Biochemist: The target is a lipoprotein SmpA/OmlA domain-containing protein from Pseudomonadota, and the sequence may be just one domain of it. The starting binder is a minibinder of 72 residues.
Target sequence: MRPIIILCLALVGCSAGARFDKTAWRDADLSGRERAEMLPDFLTRYPLNGRTRTEIIALLGEPTPTDKWVGTEMTYVLGNDGSYMAIDHEWLLIELDQRQKAVSFETVRD
Starting binder sequence: SPVAVMYQIKRMIDNERRRLRASGLSPEEIEREWRAFAARVMRYLDERAAGFPEEERAILYRYTEDKLRRPQ

In silico complex, binder last:
Amino acid sequence: MRPIIILCLALVGCSAGARFDKTAWRDADLSGRERAEMLPDFLTRYPLNGRTRTEIIALLGEPTPTDKWVGTEMTYVLGNDGSYMAIDHEWLLIELDQRQKAVSFETVRD
Amino acid sequence: SPVAVMYQIKRMIDNERRRLRASGLSPEEIEREWRAFAARVMRYLDERAAGFPEEERAILYRYTEDKLRRPQ
């Protein structure tokens, strides 16, 4: 029996975020971290780069309205930033090219 | 309390960023306005945190200085 791999798999499993689900994303409590915890799984299963604005809306819903990120066409609040005080929010910013296709993204705090 | 001071600093910063975004000022003018604003925030923090334990002061200063690095 070769048990050497078991520890590595257990660590990966423990560090994995939540599975992405469109209903859970839509209904997330934005004072928590439900969206932030789903984001890694979303990005793995639905890589953003090359997707159109319309395709992204079909997956994540309408962008979060905000005046914080002027010049960024698609922004999504993810919840609190996970810090000790948790008074700031974390955001997903998606940059589109002139054909309305995602070319980059980042997460930021406000 | 330290939390109350942190919320007030967040509000001050959010309001100034909003004001500068709407201002029509040049990049040089925005930088000058931001520097003056940052000095006012640090004075507020010095005054309001003076009686706090050092650990709480360290949290407030780190948060505030990080937020003040950029006007956005």
What kind of protein is this, and where does the binder sit?

Structural biologist: The family includes BamE, a lipoprotein of the machinery that inserts proteins into the bacterial outer membrane. The site is mostly loops: Asp67, Lys68, Trp69 and Val70 in one stretch, Asp81 to Asp88 in another, and Asp110 beside Arg109, which lies in a strand. It mixes acidic residues with an exposed greasy patch, Met85 and Ile87. The binder covers it with helix 1 and helix 3. Every structure and every binding outcome we discuss is computed, not measured.

Biochemist: The starting design is our first reference. Is the p.Val3Phe, p.Tyr7Ile, p.Arg21Tyr candidate worse at binding?

Structural biologist: Yes, it is predicted to be worse. All three positions are on helix 1. In the reference, Val3 touches target Met85, Tyr7 covers Ile87, and Arg21 pairs with Asp67 through both its charge and a hydrogen bond to the backbone. The candidate's own pose is unreliable, so its new contacts can't be read. One likely factor is that tyrosine has no positive charge to offer Asp67.

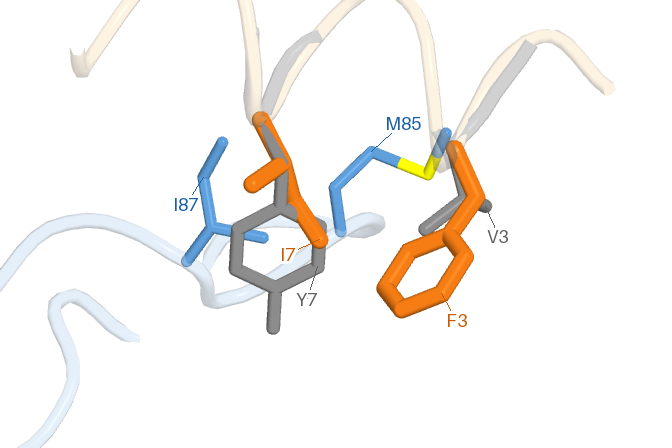
Binder p.Val3Phe and p.Tyr7Ile near target Met85 and Ile87, modelled on the earlier design's pose, with old side chains gray, new ones orange and target residues blue. Each close-up shows one of several predicted models, with close polar atoms joined by dashes; the text counts only contacts that most of the models share.

Biochemist: The reference stays, then. Rate p.Arg18Trp with p.Arg21Gln as positive, negative or null for affinity.

Structural biologist: Negative, most likely, on the predictions. Arg18 and Arg21, both on helix 1, each form a salt bridge with target Asp67. Neither replacement carries a charge, which plausibly leaves that aspartate unpaired. The model gives no dependable placement for the new side chains, and the pair can't be separated.

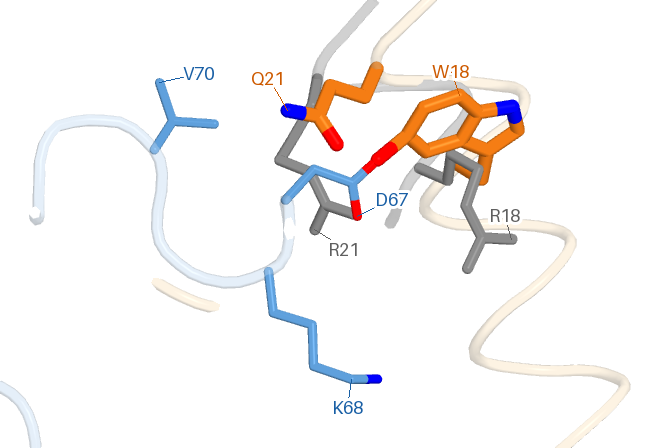
Binder p.Arg18Trp and p.Arg21Gln near target Asp67, Lys68 and Val70.

Biochemist: Same reference. What is the effect of p.Lys67Asn with p.Gln72Glu on affinity?

Structural biologist: Affinity is predicted to decrease. Lys67, on helix 3, forms a salt bridge with target Asp88 and a hydrogen bond to the backbone of Asp110. Gln72, at the loose C-terminal end, has no steady contact to lose. Asparagine is shorter and uncharged, so a lost salt bridge is a reasonable suspicion, though the candidate's pose is too uncertain to confirm it.

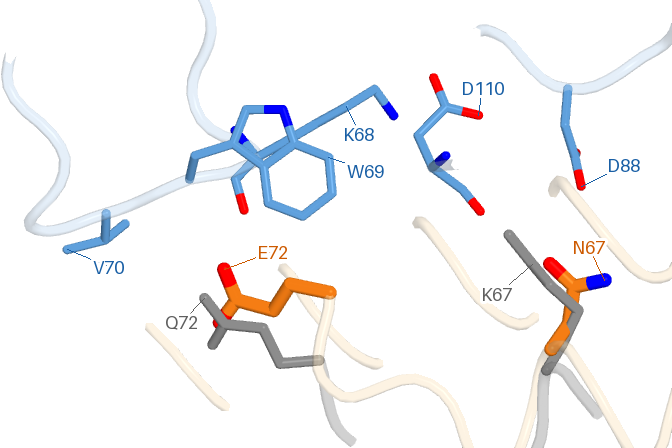
Binder p.Lys67Asn and p.Gln72Glu near target Lys68, Trp69, Val70, Asp88 and Asp110, modelled on the earlier design's pose.

Biochemist: Assume p.Tyr7Gln, p.Arg21Glu and p.Asp66Phe are introduced into that reference. Is binding predicted to drop?

Structural biologist: Yes, it is predicted to drop. Tyr7 covers Ile87, Arg21 holds Asp67, and Asp66 on helix 3 forms a salt bridge with target Arg109. Glutamate at 21 would put a negative charge where the target is already negative, which probably hurts. No trustworthy pose exists to show how the three changes share the loss.

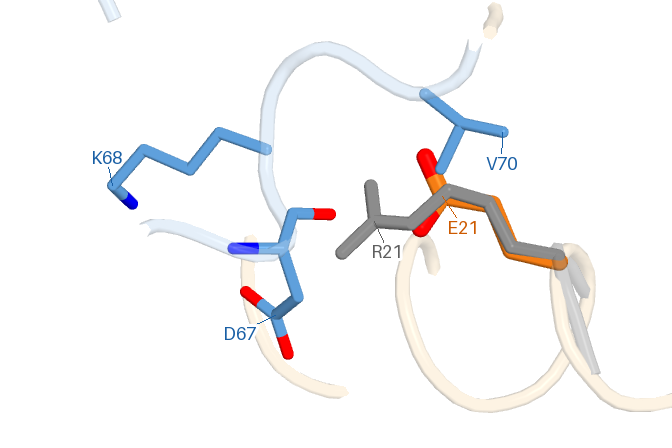
Binder p.Arg21Glu near target Asp67, Lys68 and Val70, modelled on the earlier design's pose.

Biochemist: Is the combination of p.Arg18Leu, p.Arg21Gln and p.Lys67His deleterious?

Structural biologist: Yes, it is predicted to be deleterious. Before the change, Arg18 and Arg21 pair with Asp67, while Lys67 serves Asp88 and the Asp110 backbone. The likely cost is positive charge, since leucine and glutamine have none and histidine is mostly neutral at physiological pH. The new contacts can't be resolved with any confidence.

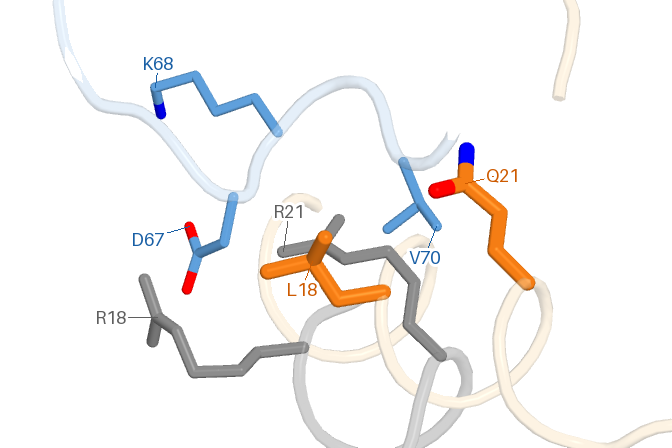
Binder p.Arg18Leu and p.Arg21Gln near target Asp67, Lys68 and Val70.

Biochemist: Still the starting design as reference. Is the p.Arg17Tyr, p.Arg21Leu, p.Asp66Pro candidate worse than it?

Structural biologist: Yes, worse, according to the model. Arg17, on helix 1, makes only marginal contact with target Asp110, whereas Arg21 is anchored to Asp67 and Asp66 to Arg109. Leucine can't replace arginine's charge at 21, which may contribute. Again the pose is unsettled, and none of the three can be blamed alone.

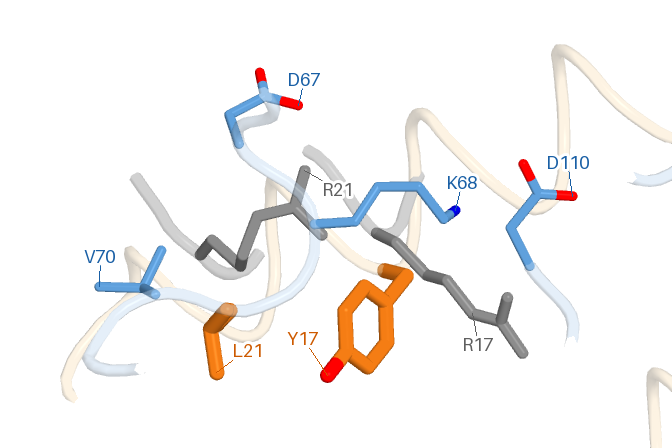
Binder p.Arg17Tyr and p.Arg21Leu near target Asp67, Lys68, Val70 and Asp110.

Biochemist: And p.Met6Gln, p.Asp14Ser and p.Tyr63Trp together: positive, negative or null?

Structural biologist: Negative, most likely, by prediction. Met6 on helix 1 covers Met85 and Ile87, Asp14 on the same helix pairs with target Lys68, and Tyr63 on helix 3 touches Ile87 and Asp88 and hydrogen-bonds to Asp88. Polar glutamine is probably a poor match for the greasy patch. The replacements have no reliable placement, so the shares stay unknown.

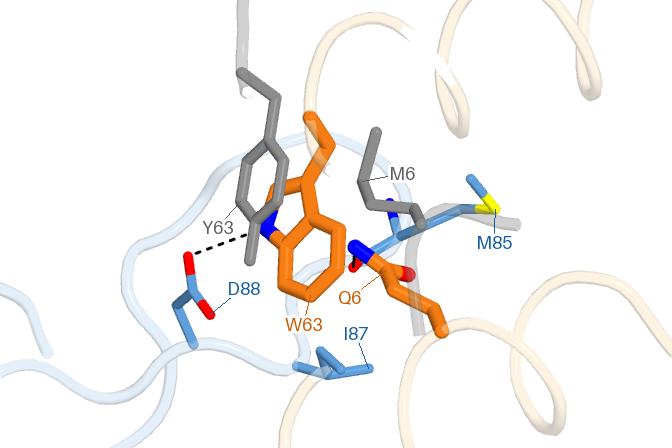
Binder p.Met6Gln and p.Tyr63Trp near target Met85, Ile87 and Asp88.

Biochemist: Evaluate p.Glu56Asp with p.Asp66Ala, both on helix 3.

Structural biologist: Affinity is predicted to increase, so both substitutions carry forward into a new reference. The contacts don't explain why. Residue 56 has no steady target contact before or after, and alanine at 66 gives up the salt bridge with Arg109. That bridge, at least as Asp66 made it, doesn't seem indispensable.

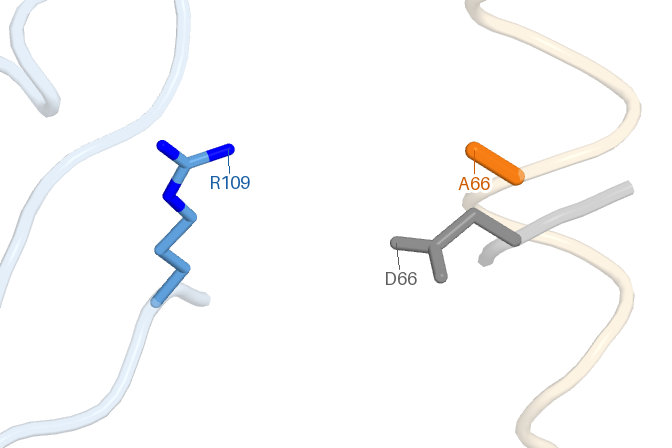
Binder p.Asp66Ala near target Arg109.

Biochemist: From that new reference, assume p.Tyr63Arg and p.Ala66Glu. Is binding predicted to drop?

Structural biologist: Yes, a drop is predicted, even though the contacts look richer. Arg63 replaces tyrosine's contacts with a salt bridge to Asp88 and a hydrogen bond to the Asp110 backbone, and it lies against Arg109 despite the like charge. Glu66 forms a salt bridge with Arg109. Leu60 gains contact with Met85, while Lys10 loses its contact with Ile87. Nothing in that list accounts for the result.

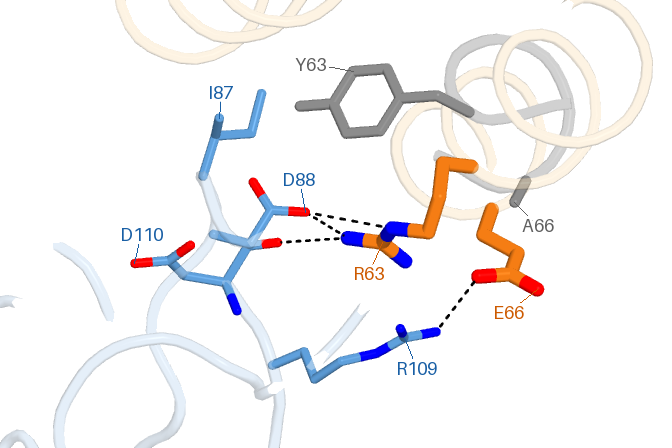
Binder p.Tyr63Arg and p.Ala66Glu near target Ile87, Asp88, Arg109 and Asp110.

Biochemist: So Tyr63 and Ala66 remain. Is the set p.Ile59Phe, p.Leu60Met, p.Tyr63Arg deleterious?

Structural biologist: No; it is predicted to be advantageous, and all three substitutions join the reference. On helix 3, Ile59 touches only target Tyr84, whereas Phe59 reaches Ser83, Tyr84 and Met85. Met60 gains contact with Met85, and Arg63 forms salt bridges with Asp81 and Asp88. Nearby, Asp56 now hydrogen-bonds to Tyr84. The larger aromatic ring at 59 probably helps cover the greasy patch, but the three changes arrive together.

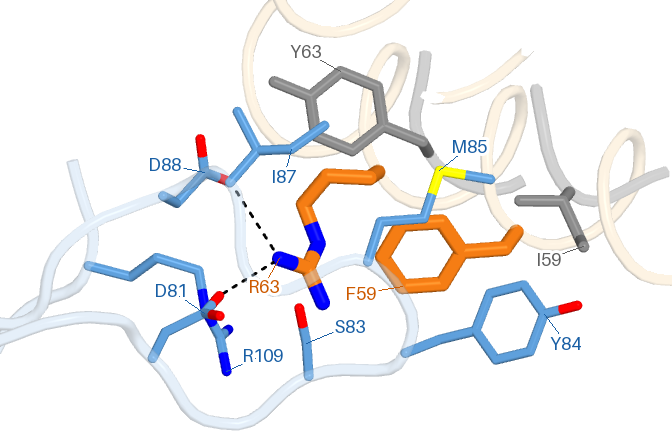
Binder p.Ile59Phe and p.Tyr63Arg near target Asp81, Ser83, Tyr84, Met85, Ile87, Asp88 and Arg109.

Biochemist: Against this updated reference, is the p.Arg63Lys, p.Lys67Trp candidate worse?

Structural biologist: Yes, much worse, on the predictions. Arg63 bridges to Asp81 and Asp88, and Lys67 pairs with Asp88 and the Asp110 backbone. Lysine keeps the charge at 63, but tryptophan removes it at 67, a plausible weakness beside these aspartates. The pose is too poorly defined to divide the loss.

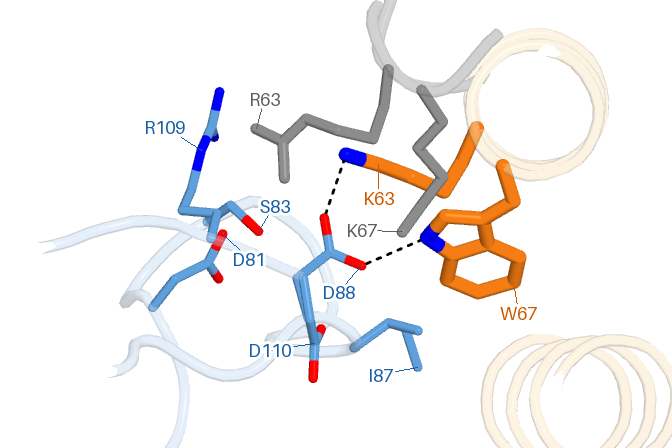
Binder p.Arg63Lys and p.Lys67Trp near target Asp81, Ser83, Ile87, Asp88, Arg109 and Asp110.

Biochemist: Rate p.Met6Ile with p.Arg18Trp.

Structural biologist: Negative, most likely, with a large predicted loss. Met6 covers Met85 and Ile87, and Arg18 forms its salt bridge with Asp67. Isoleucine is still greasy, so the missing charge at 18 is the easier suspect. That remains a guess, because the candidate has no dependable pose and the substitutions come as a pair.

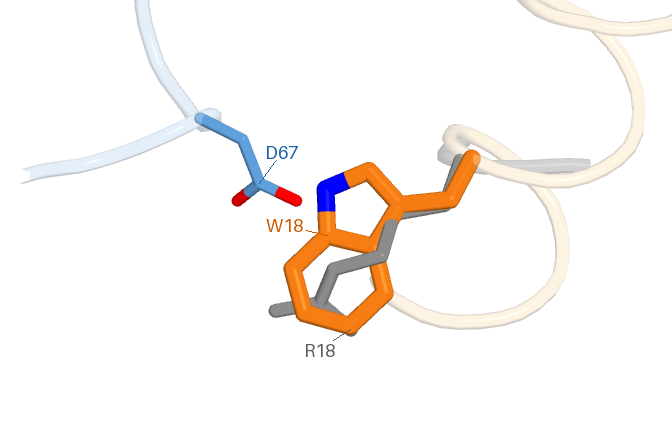
Binder p.Arg18Trp near target Asp67, modelled on the earlier design's pose.

Biochemist: The reference is unchanged. What does p.Ala50Pro with p.Ala66Glu do to affinity?

Structural biologist: Affinity is predicted to increase, and both substitutions carry forward. Residue 50 is in a loop and has no steady target contact either way. Glu66 forms a salt bridge with Arg109 that alanine can't, a sensible charge match. Arg70, near the C-terminus, gains a hydrogen bond to the Asp110 backbone, while Arg63 loses its bridge to Asp81. The gain can't be assigned to either substitution alone.

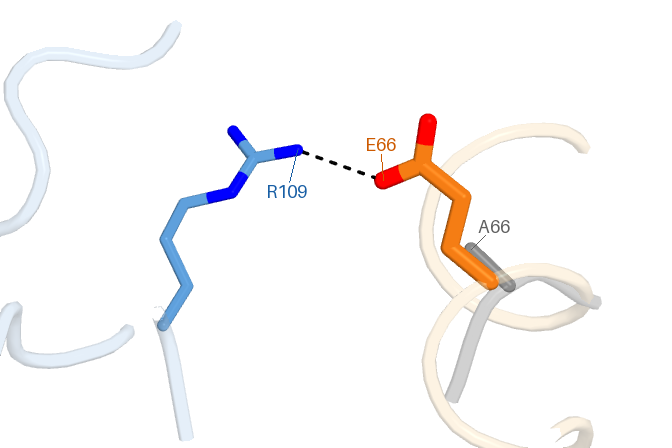
Binder p.Ala66Glu near target Arg109.

Biochemist: Now assume p.Asp56Trp, p.Phe59Ile and p.Glu66Asp in the new reference. Is binding predicted to drop?

Structural biologist: Yes, and by a wide margin in the model. Trp56 touches Tyr84 and Met85 but gives up Asp56's hydrogen bond to Tyr84. Ile59 keeps only Met85, and Asp66 loses the salt bridge with Arg109. On helix 1, Pro2 and Val3 also come away from Met85. Isoleucine's smaller side chain may leave the patch less covered, though all three changes could matter.

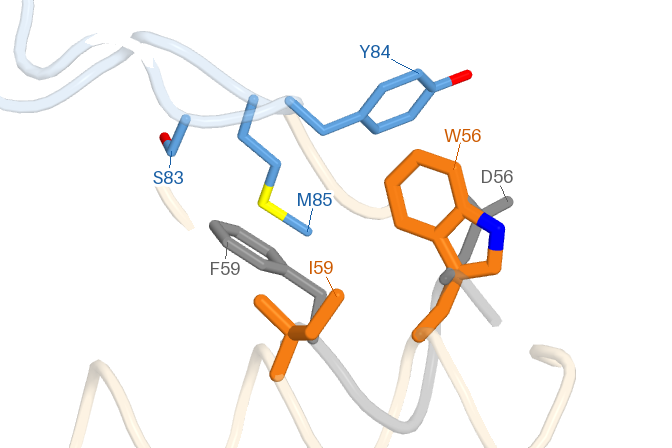
Binder p.Asp56Trp and p.Phe59Ile near target Ser83, Tyr84 and Met85.

Biochemist: Is the set p.Lys10Ile, p.Arg18Met, p.Glu55Ser deleterious to that same reference?

Structural biologist: Yes, it is predicted to be strongly deleterious. Lys10 on helix 1 forms salt bridges with Asp88 and Asp110; Ile10 merely touches Ile87. Met18 has only a trace of contact with Asp67 in place of a salt bridge. Ser55 on helix 3 gains a hydrogen bond to Tyr84, evidently not enough to compensate. The loss of two positive charges facing aspartates is the likeliest reason.

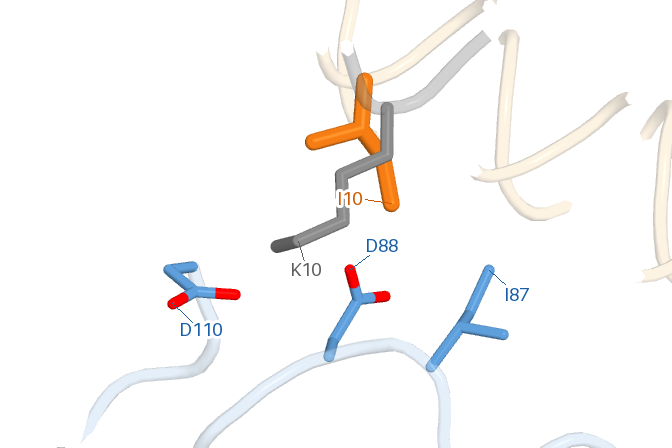
Binder p.Lys10Ile near target Ile87, Asp88 and Asp110.

Biochemist: Is the p.Tyr7Asn, p.Glu55Gln, p.Glu66Ile candidate worse than the reference?

Structural biologist: Yes, it is expected to be worse. Asn7 scarcely reaches Ile87, which Tyr7 covers, and Ile66 drops the salt bridge with Arg109. Gln55 makes fuller contact with Tyr84 than Glu55 does, and Arg63 regains Asp81. Met6, however, loses Met85. Small, polar asparagine is probably a weak partner for isoleucine, but the trio isn't separated.

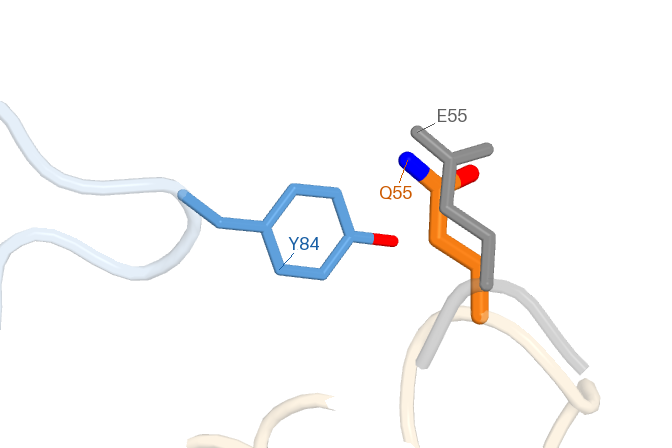
Binder p.Glu55Gln near target Tyr84.

Biochemist: Then p.Pro2Glu, p.Val3Phe and p.Lys10Met: positive, negative or null?

Structural biologist: Negative, most likely, and the predicted loss is large. In the reference, Pro2 and Val3 touch Met85 while Lys10 pairs with Asp88 and Asp110. Methionine can't make those salt bridges, which probably matters. The pose is unreliable, so the fate of Glu2 and Phe3 is unclear.

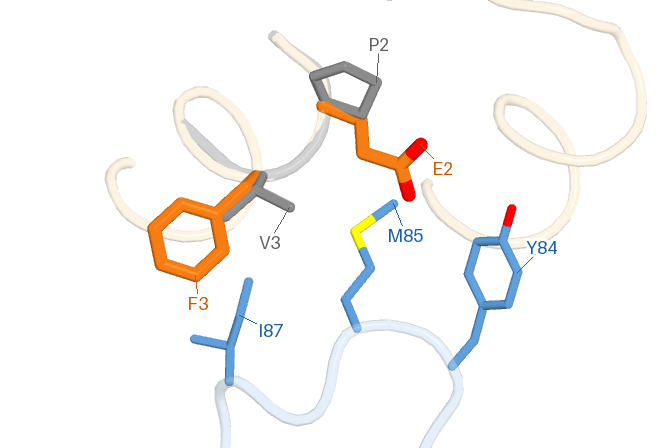
Binder p.Pro2Glu and p.Val3Phe near target Tyr84, Met85 and Ile87, modelled on the earlier design's pose.

Biochemist: Evaluate p.Arg18Thr with p.Arg70Val on the same reference.

Structural biologist: Affinity is predicted to decrease sharply. Thr18 loses the salt bridge with Asp67. Val70 loses both the contact with target Trp69 and the hydrogen bond to the Asp110 backbone. Neither new side chain has a steady contact. Both are short and uncharged, which fits the loss, but the two positions can't be ranked.

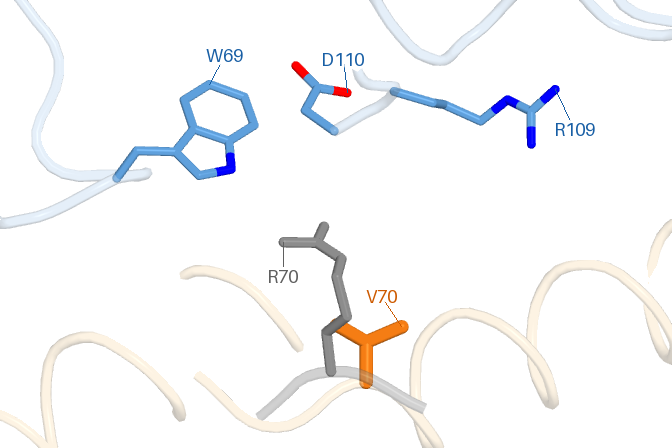
Binder p.Arg70Val near target Trp69, Arg109 and Asp110.

Biochemist: Finally, assume p.Arg17Gln and p.Arg18Lys. Is binding predicted to drop?

Structural biologist: Yes, a large drop is predicted. Lys18 keeps the salt bridge with Asp67, so that contact doesn't explain the loss. Gln17 no longer makes Arg17's hydrogen bond to the Asp110 backbone, and Arg70 comes away from Trp69. Losing the charge at 17 may contribute, but the pairing leaves this open.

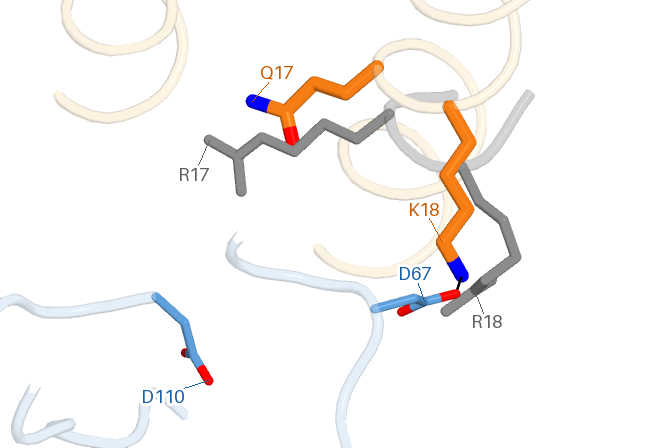
Binder p.Arg17Gln and p.Arg18Lys near target Asp67 and Asp110.

Biochemist: Which design is the best overall, then?

Structural biologist: The reference that gained p.Ala50Pro and p.Ala66Glu. Relative to the start, it carries p.Ala50Pro, p.Glu56Asp, p.Ile59Phe, p.Leu60Met, p.Tyr63Arg and p.Asp66Glu, and it is predicted to bind far better.
Final binder sequence: SPVAVMYQIKRMIDNERRRLRASGLSPEEIEREWRAFAARVMRYLDERAPGFPEEDRAFMYRRTEEKLRRPQ

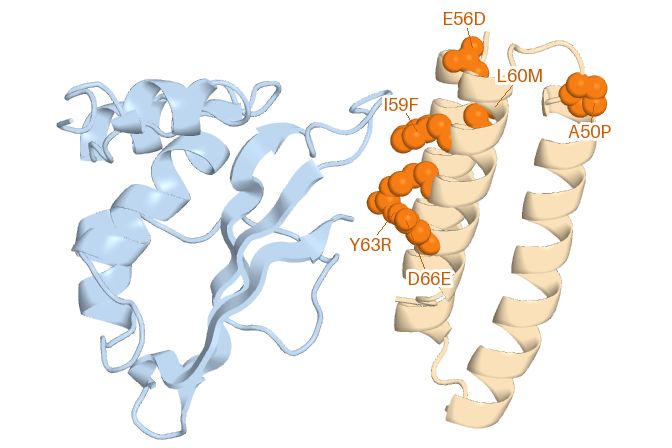
The whole final complex, with the target pale blue, the binder pale orange, and the side chains that differ from the start shown as orange spheres.

Biochemist: What does this target want from a binder?

Structural biologist: The predictions favor positive charge facing the aspartates. On helix 1, Arg18 and Arg21 serve Asp67, Lys10 serves Asp88 and Asp110, and Arg17 reaches the Asp110 backbone. On helix 3, Lys67 serves Asp88 and Asp110. Every candidate that removes charge at one of these positions is predicted to lose, though always alongside other changes. Lysine at 18 keeps its bridge, so whether arginine is essential there remains open.

Around Met85 and Ile87, the predictions favor greasy or aromatic cover: Val3, Met6 and Tyr7 on helix 1, Phe59 and Met60 on helix 3. Polar replacements at 6 and 7 appear only in losing sets, but so do isoleucine at both and phenylalanine at 3, so greasiness alone isn't a guarantee.

Two positions depend on their surroundings. Arg63 appears in one losing set and one winning set. At 66, alanine and later glutamate each belong to a winning set, yet glutamate also appears in a losing one. Glutamate is a reasonable choice opposite Arg109, but not a rule.

What the predictions advise against is stripping positive charge near Asp67, Asp88 and Asp110, or shrinking Phe59. They also warn against judging a design by its list of contacts, because some gains and losses here have no explanation in the contacts.